Engineer: The target is extracellular matrix regulatory protein A, or possibly one domain of it. Where does the binder sit?

Analyst: On a patch of strands and neighboring helices, using mainly its own second helix and first strand. All structures and outcomes here are computed, so real binding may differ.

Engineer: The target sequence is MTIKLINIGFGNIISANRMISIVSPESAPIKRMIQDARDRGMLIDATYGRRTRAVVVMDSDHIILSAVQPETVAHRLSVKEEIMDEGQG

The starting design, an 88-residue minibinder, is ELEEEIAKLSESQREYLKRALKIVEKILDFFVEDDDDDDVKVYFPADKKLLRLLRRAVRRLQKRIEKKYGKPLKRIKVKAANDDDDDD

Co-folded model of the target and the binder:
């Protein structure tokens, strides 16, 4: 399994291997999940005061709120390692 | 059988699957309390084979919860975070 690092905003970099899933915060079940994590001290707010756009669930049961859209985070997961043709610079 | 296919996975893959199912279960439990019409999309960084197993496991879990509470629940959309569907 390849280690991959993903920027989830404001220089917050996480290991994709430690991330279990990415969820949109729009539905009521997800909002309840966020509140549950807050009540248990397992919520990390990485929005820097901006609107929450993605909910990142970690293998440690921590939930990280990000202002980066879930599609953008998912896209970064789907991007293969930089192609050799593009160079190493 | 699903259990047999899961047993063929590496230990890291099995651990990932187990944790992913815990997240889905938590979401489904909240669905029982809220009859939200919006689809919930959950993105998983898993390959095609593991994602297929995850989809099957999610369906079984949802079916179990629906029987427990005696009502149908909206299906959770399991998505690949690294979209490798080659739909050109």
């Amino acid at each position: 399994m390849t280690i991959k690092l993903i920027n989830i905003g404001f220089g917050n970099i996480i290991s994709a291997n430690r991330m279990i899933s990415i969820v949109s915060p729009e539905s009521a079940p997800i909002k309840r999940m966020i509140q549950d994590a807050r009540d248990r001290g397992m919520l990390i707010d990485a929005t820097y005061g901006r609107r929450t756009r993605a909910v990142v669930v970690m293998d440690s049961d921590h939930i990280i709120l990000s202002a980066v859209q879930p599609e953008t985070v998912a896209h970064r997961l789907s991007v293969k390692e930089e192609i050799m043709d593009e160079g190493q610079g | 059988e699903l259990e047999e296919e899961i047993a063929k996975l590496s230990e890291s893959q099995r651990e990932y699957l187990k944790r992913a199912l815990k997240i889905v279960e938590k979401i489904l439990d909240f669905f029982v309390e809220d009859d939200d019409d919006d689809d919930v999309k959950v993105y998983f960084p898993a390959d095609k084979k593991l994602l297929r197993l995850l989809r099957r496991a999610v369906r079984r879990l949802q079916k179990r919860i629906e029987k427990k509470y005696g009502k149908p629940l909206k299906r959770i959309k399991v998505k690949a975070a690294n979209d490798d569907d080659d739909d050109d």

Each step edits the incumbent, the best design so far. What's the likely effect of Y43F?

Analyst: Likely no real change, so the start stays. This strand residue keeps its backbone hydrogen bond and packing with target I22 and adds target P70. The hydroxyl seems dispensable.

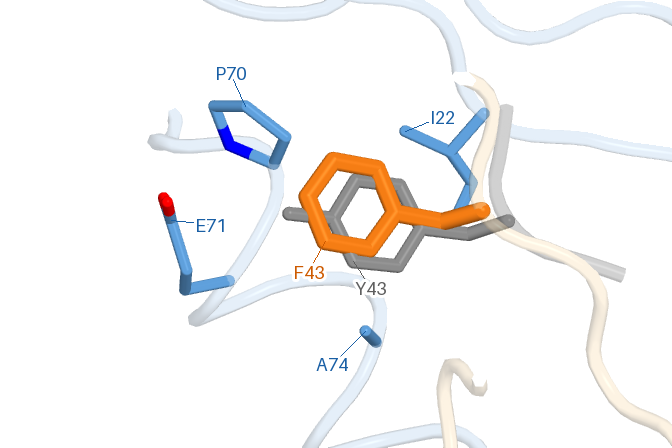
Y43F near target I22 and P70, with the old side chain gray, the new orange and target residues blue. Here and below, any dashes link polar atoms that lie close in one sampled model; the discussion ignores those that don't recur across predictions.

Engineer: Does binding go down after F44N?

Analyst: Yes, sharply, in the prediction, so it is dropped. F44 lies against target S21, and with asparagine the binder has no reliable placement. The strand probably needs that large nonpolar ring.

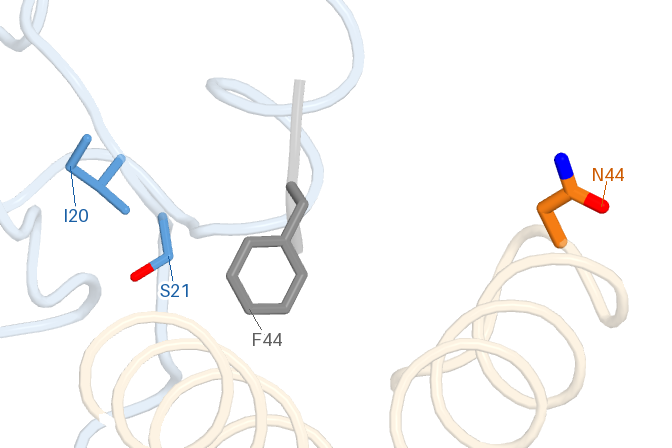
F44N laid onto the earlier pose, beside target I20 and S21.

Engineer: Do R19Q and P45E leave binding intact?

Analyst: No, predicted binding suffers, and both are discarded. Helical R19 touches target I20 and hydrogen-bonds to the backbone of target D59, while loop residue P45 rests on target L77. The variant's pose is uncertain, and neither edit can be singled out.

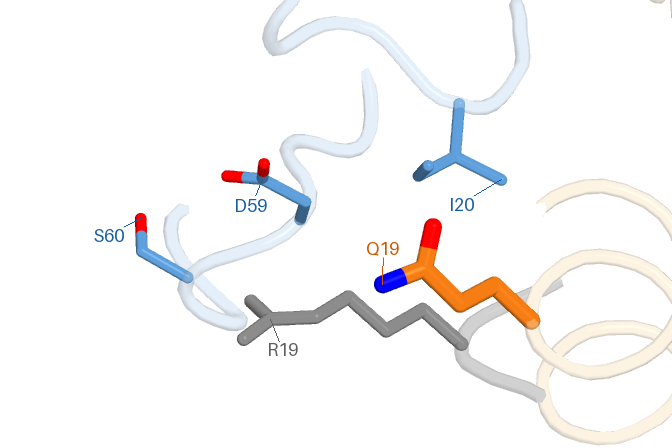
R19Q near target I20 and D59.

Engineer: Is the A20S, Y43W variant predicted to bind more strongly?

Analyst: No, it appears comparable, and the start stays. Either residue at binder position 20 only grazes target I20. Tryptophan extends from target I22 to P70, E71 and A74, without evident benefit.

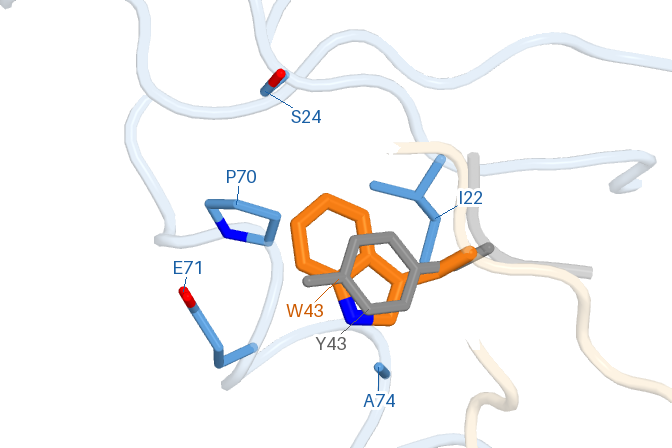
Y43W among target I22, P70, E71 and A74.

Engineer: Does the binder attach better with K26S, E33R, P45F and D83L?

Analyst: No, it is expected to attach less well, so none is kept. K26 and D83 have little contact to lose, but P45 touches target L77 and E33 forms a salt bridge with target R32. Arginine might repel R32, though without a dependable pose that is a guess.

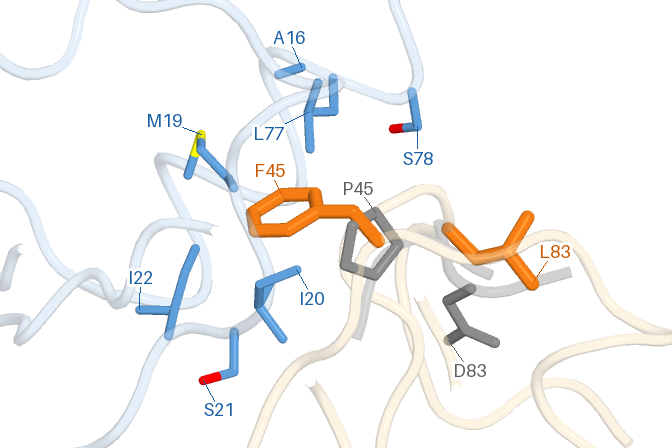
P45F and D83L near target I20, L77 and S78.

Engineer: What are K26R and V40I likely to do?

Analyst: Likely very little, and the incumbent stands. Arginine only brushes the target. On the strand, isoleucine keeps valine's contact with target I30 and adds P29, so a little extra bulk seems tolerated.

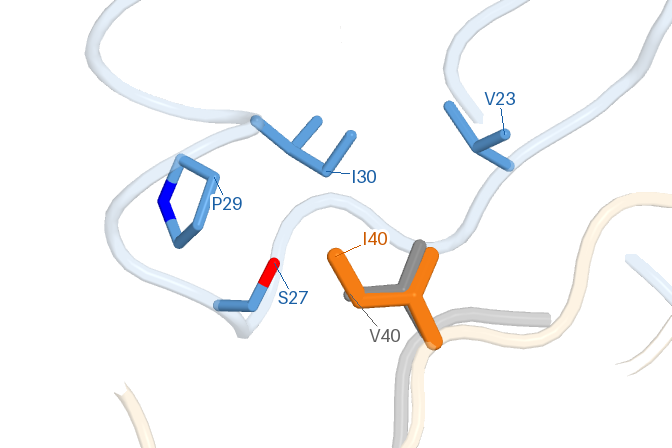
V40I beside target P29 and I30.

Engineer: Does binding fall with Y43I and P45N?

Analyst: No, it is predicted to rise, making this the incumbent. I43 keeps the backbone bond to target I22 and reaches A74. N45 still touches target L77, but adds hydrogen bonds to the backbones of target A16 and M19, and pairs backbones with target I20. Proline lacks the backbone NH and side-chain amide to donate such bonds, which may explain the gain, though the edits come together.

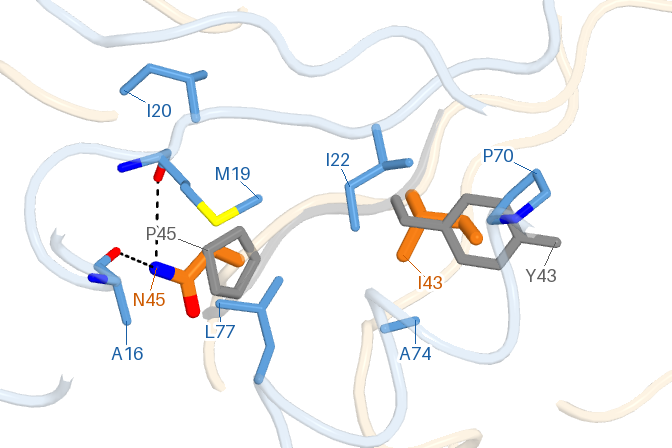
Y43I and P45N near target A16, M19, I20, I22 and A74.

Engineer: Is binding preserved with Y16F and N82Y?

Analyst: Yes, and predicted to improve, so both carry forward. Helical F16 still packs against target I20, though its hydrogen bond there is gone. In the tail, N82 hardly reaches target S78, whereas tyrosine covers both L77 and S78, plausibly burying more surface.

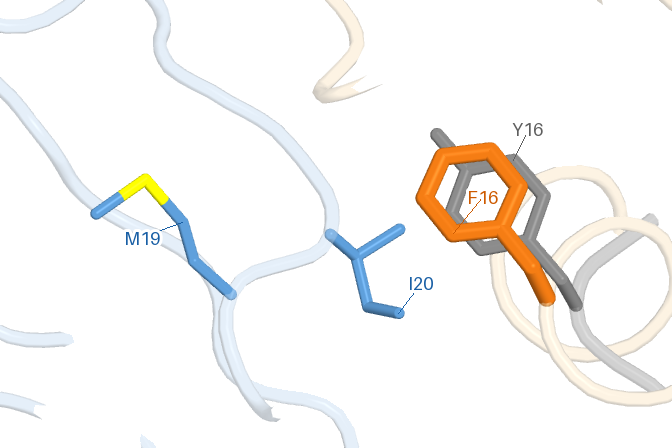
Y16F beside target M19 and I20.

Engineer: Are D36S and Y82L predicted to strengthen binding?

Analyst: Yes, they appear to, and both are kept. Loop position 36 shifts from target A28 to P29, while leucine keeps tyrosine's partners, target L77 and S78. Removing a charge beside nonpolar residues may help, but the contacts don't settle it.

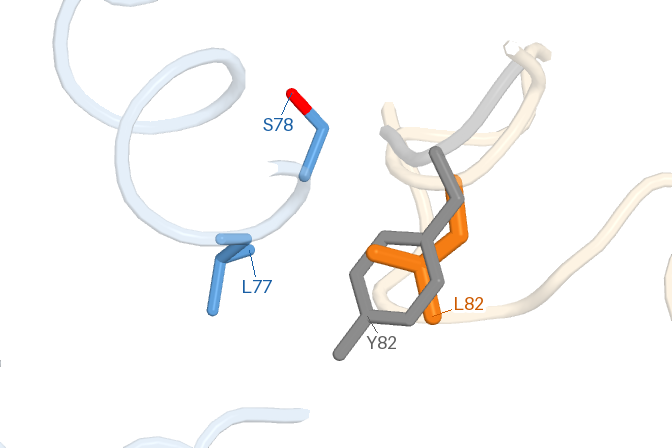
Y82L against target L77 and S78.

Engineer: Is attachment better after F16I and D87Q?

Analyst: No, it is modelled as poorer, and both are dropped. Position 87 has no lasting contact either way. Isoleucine loses phenylalanine's contact with target I20, perhaps because it is too short.

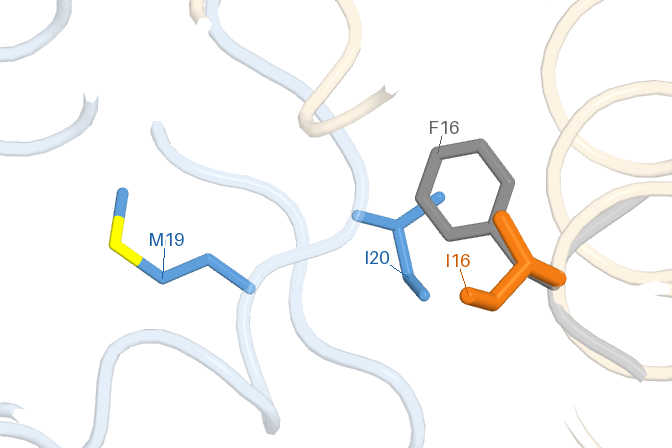
F16I near target M19 and I20.

Engineer: What's the likely effect of I43L and F44Q?

Analyst: Likely a large loss, so the incumbent stays. L43 keeps the backbone bond to target I22. Q44 hydrogen-bonds to target I20 and S21, where phenylalanine packs, but binder I27 and V42 lose target I30 and V23. New salt bridges elsewhere don't compensate. Given F44N, I suspect the missing ring.

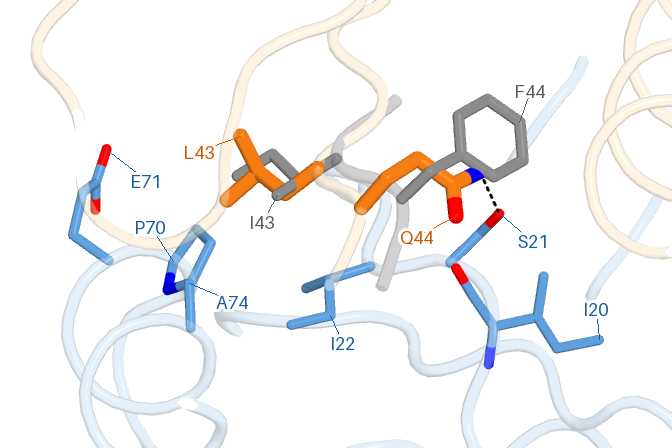
I43L and F44Q along target I20, S21 and I22.

Engineer: Do D34G and I43Y reduce binding?

Analyst: Yes, in the prediction, so neither stays. Glycine gives up D34's salt bridge and packing with target R32, and could loosen the helix. Tyrosine keeps the backbone bond but trades target A74 for I22 packing. Either could be responsible.

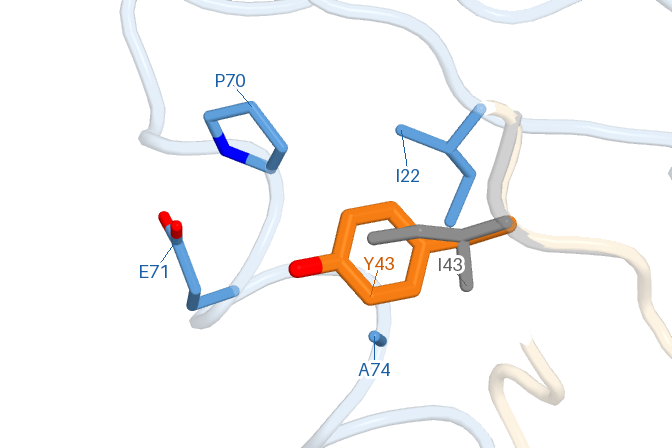
I43Y near target I22, P70 and A74.

Engineer: Do I23L and F31Y leave binding intact?

Analyst: Yes, predicted binding is essentially untouched, and the incumbent stands. Leucine keeps target V57 and swaps I20 for M33, while either ring at 31 rests on target P29. Both helix positions seem to accept similar side chains.

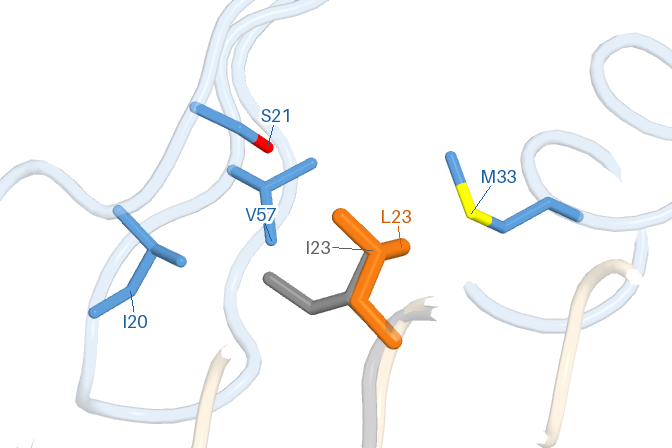
I23L among target I20, M33 and V57.

Engineer: Is stronger binding predicted with E1S, F30N, F31M and L82Y?

Analyst: Yes, and all four carry forward. N30 gives up phenylalanine's contacts with target M33 and D36 but hydrogen-bonds to the backbone of target P29. M31 stays on target P29, Y82 stays on target L77 and S78, and S1 makes no stable contact. Binder K26 escapes the like charge of target R40, though E33 loses its salt bridge. The credit can't be divided.

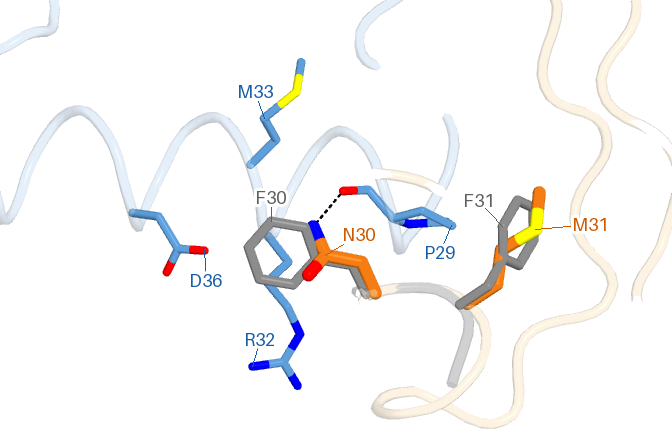
F30N and F31M near target P29, R32 and M33.

Engineer: Does the binder attach better after D34L?

Analyst: Yes, it is expected to, and this becomes the incumbent. Leucine forfeits aspartate's salt bridge with target R32 but packs against both R32 and A28, while binder E33 regains its bridge to R32. Nonpolar cover probably suits this spot, with the neighbor supplying the charge.

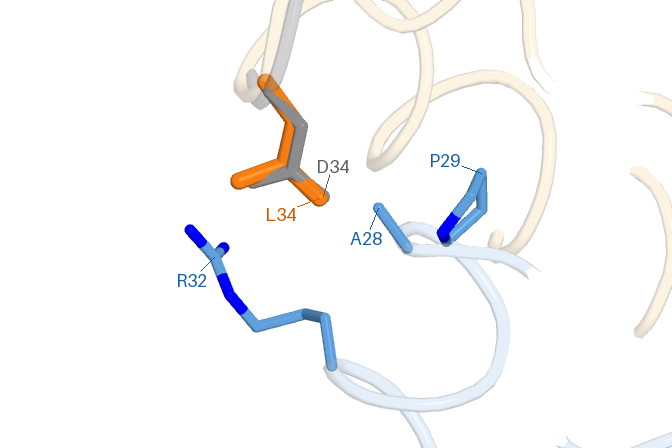
D34L beside target A28, P29 and R32.

Engineer: What are V24I and R56K likely to do?

Analyst: Likely nothing much, so neither is adopted. Both are conservative helix edits with no persistent target contact before or after.

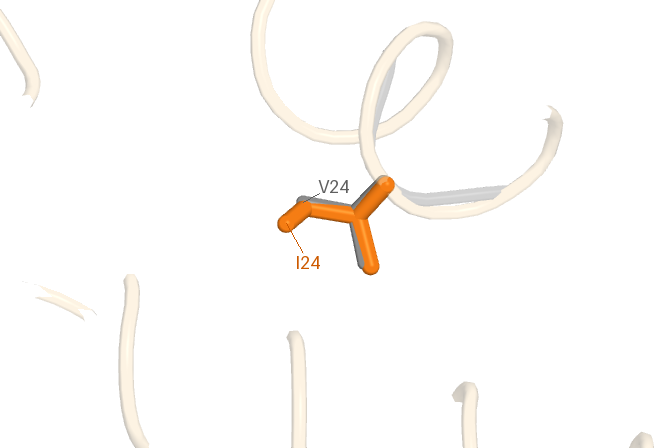
V24I, with no target residue close enough to draw.

Engineer: Does binding drop with L34M and N45Y?

Analyst: Yes, the predicted drop is steep, and both are rejected. Methionine keeps leucine's contacts. Y45 still touches target L77 but loses the hydrogen bonds to target A16, M19 and I20, and binder Y82 slips off L77. That lost network is the likelier cause.

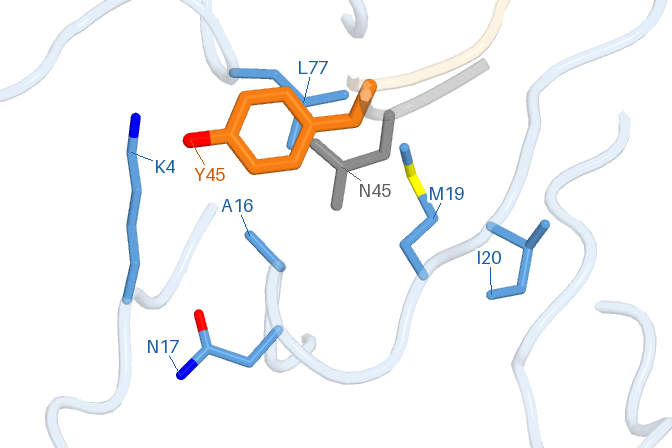
N45Y near target A16, M19, I20 and L77.

Engineer: Is binding preserved with A20M and M31W?

Analyst: No, it is predicted to weaken, and the incumbent stays. Binder position 20 still just grazes target I20, and tryptophan, like methionine, lies on target P29. The contacts don't explain the loss.

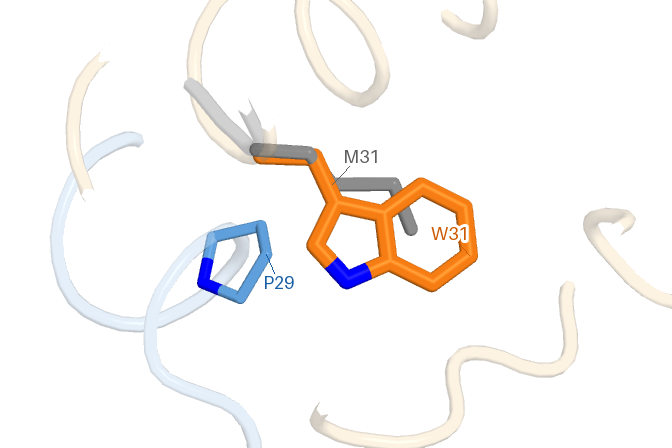
M31W against target P29.

Engineer: Are R19M and E33A predicted to bind more strongly?

Analyst: No, they appear comparable and aren't kept. Methionine retains packing on target I20 and D59 without arginine's hydrogen bond. Alanine loses the bridge to target R32, while binder K26 gains one with target D61, which may offset it.

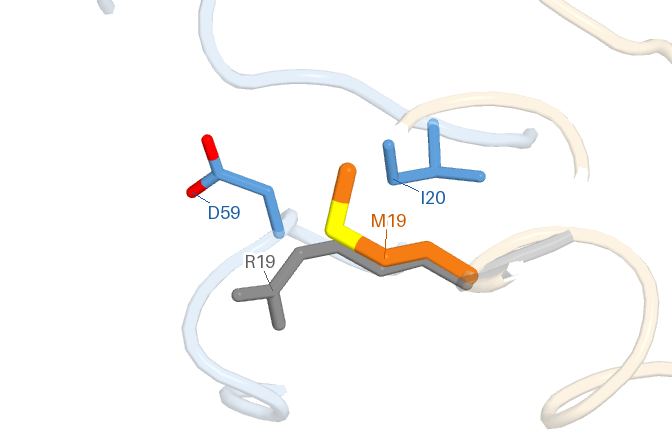
R19M beside target I20 and D59.

Engineer: Which design is best overall?

Analyst: The incumbent from the D34L step, predicted to bind far better than the start, with a confidently modelled interface. It carries E1S, Y16F, F30N, F31M, D34L, D36S, Y43I, P45N and N82Y.

Its sequence is SLEEEIAKLSESQREFLKRALKIVEKILDNMVELDSDDDVKVIFNADKKLLRLLRRAVRRLQKRIEKKYGKPLKRIKVKAAYDDDDDD

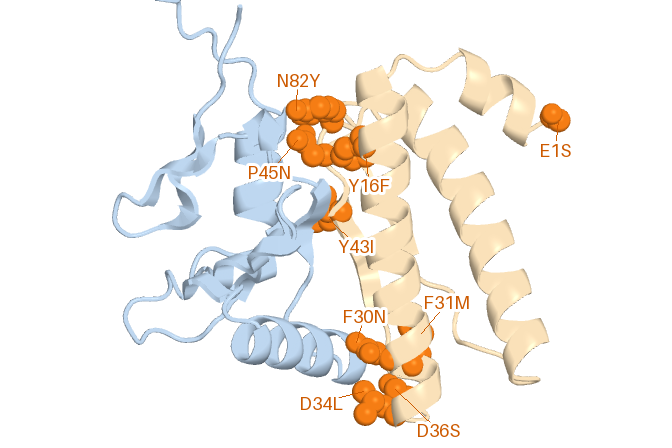
The final complex, target pale blue and binder pale orange, with side chains that differ from the start as orange spheres.

Engineer: What does this target want from a binder?

Analyst: The predictions favor a strand paired with target I20 and I22. Binder position 43 holds that pairing with various bulky side chains, F44 supplies a ring against target I20 and S21, and N45 supplies an amide for the target's backbone.

Around that strand, they favor an aromatic at 16 for target I20, an aliphatic at 23 for target V57, leucine at 34 for target A28 and R32, and tyrosine or leucine at 82 for target L77 and S78. N30, M31 and S36 fit around target P29, though their separate contributions are unknown.

They argue against polar replacements for F44 and, less firmly because those edits come in groups, against rings at 45, isoleucine at 16 and glycine at 34. Extra contacts alone don't ensure a predicted gain.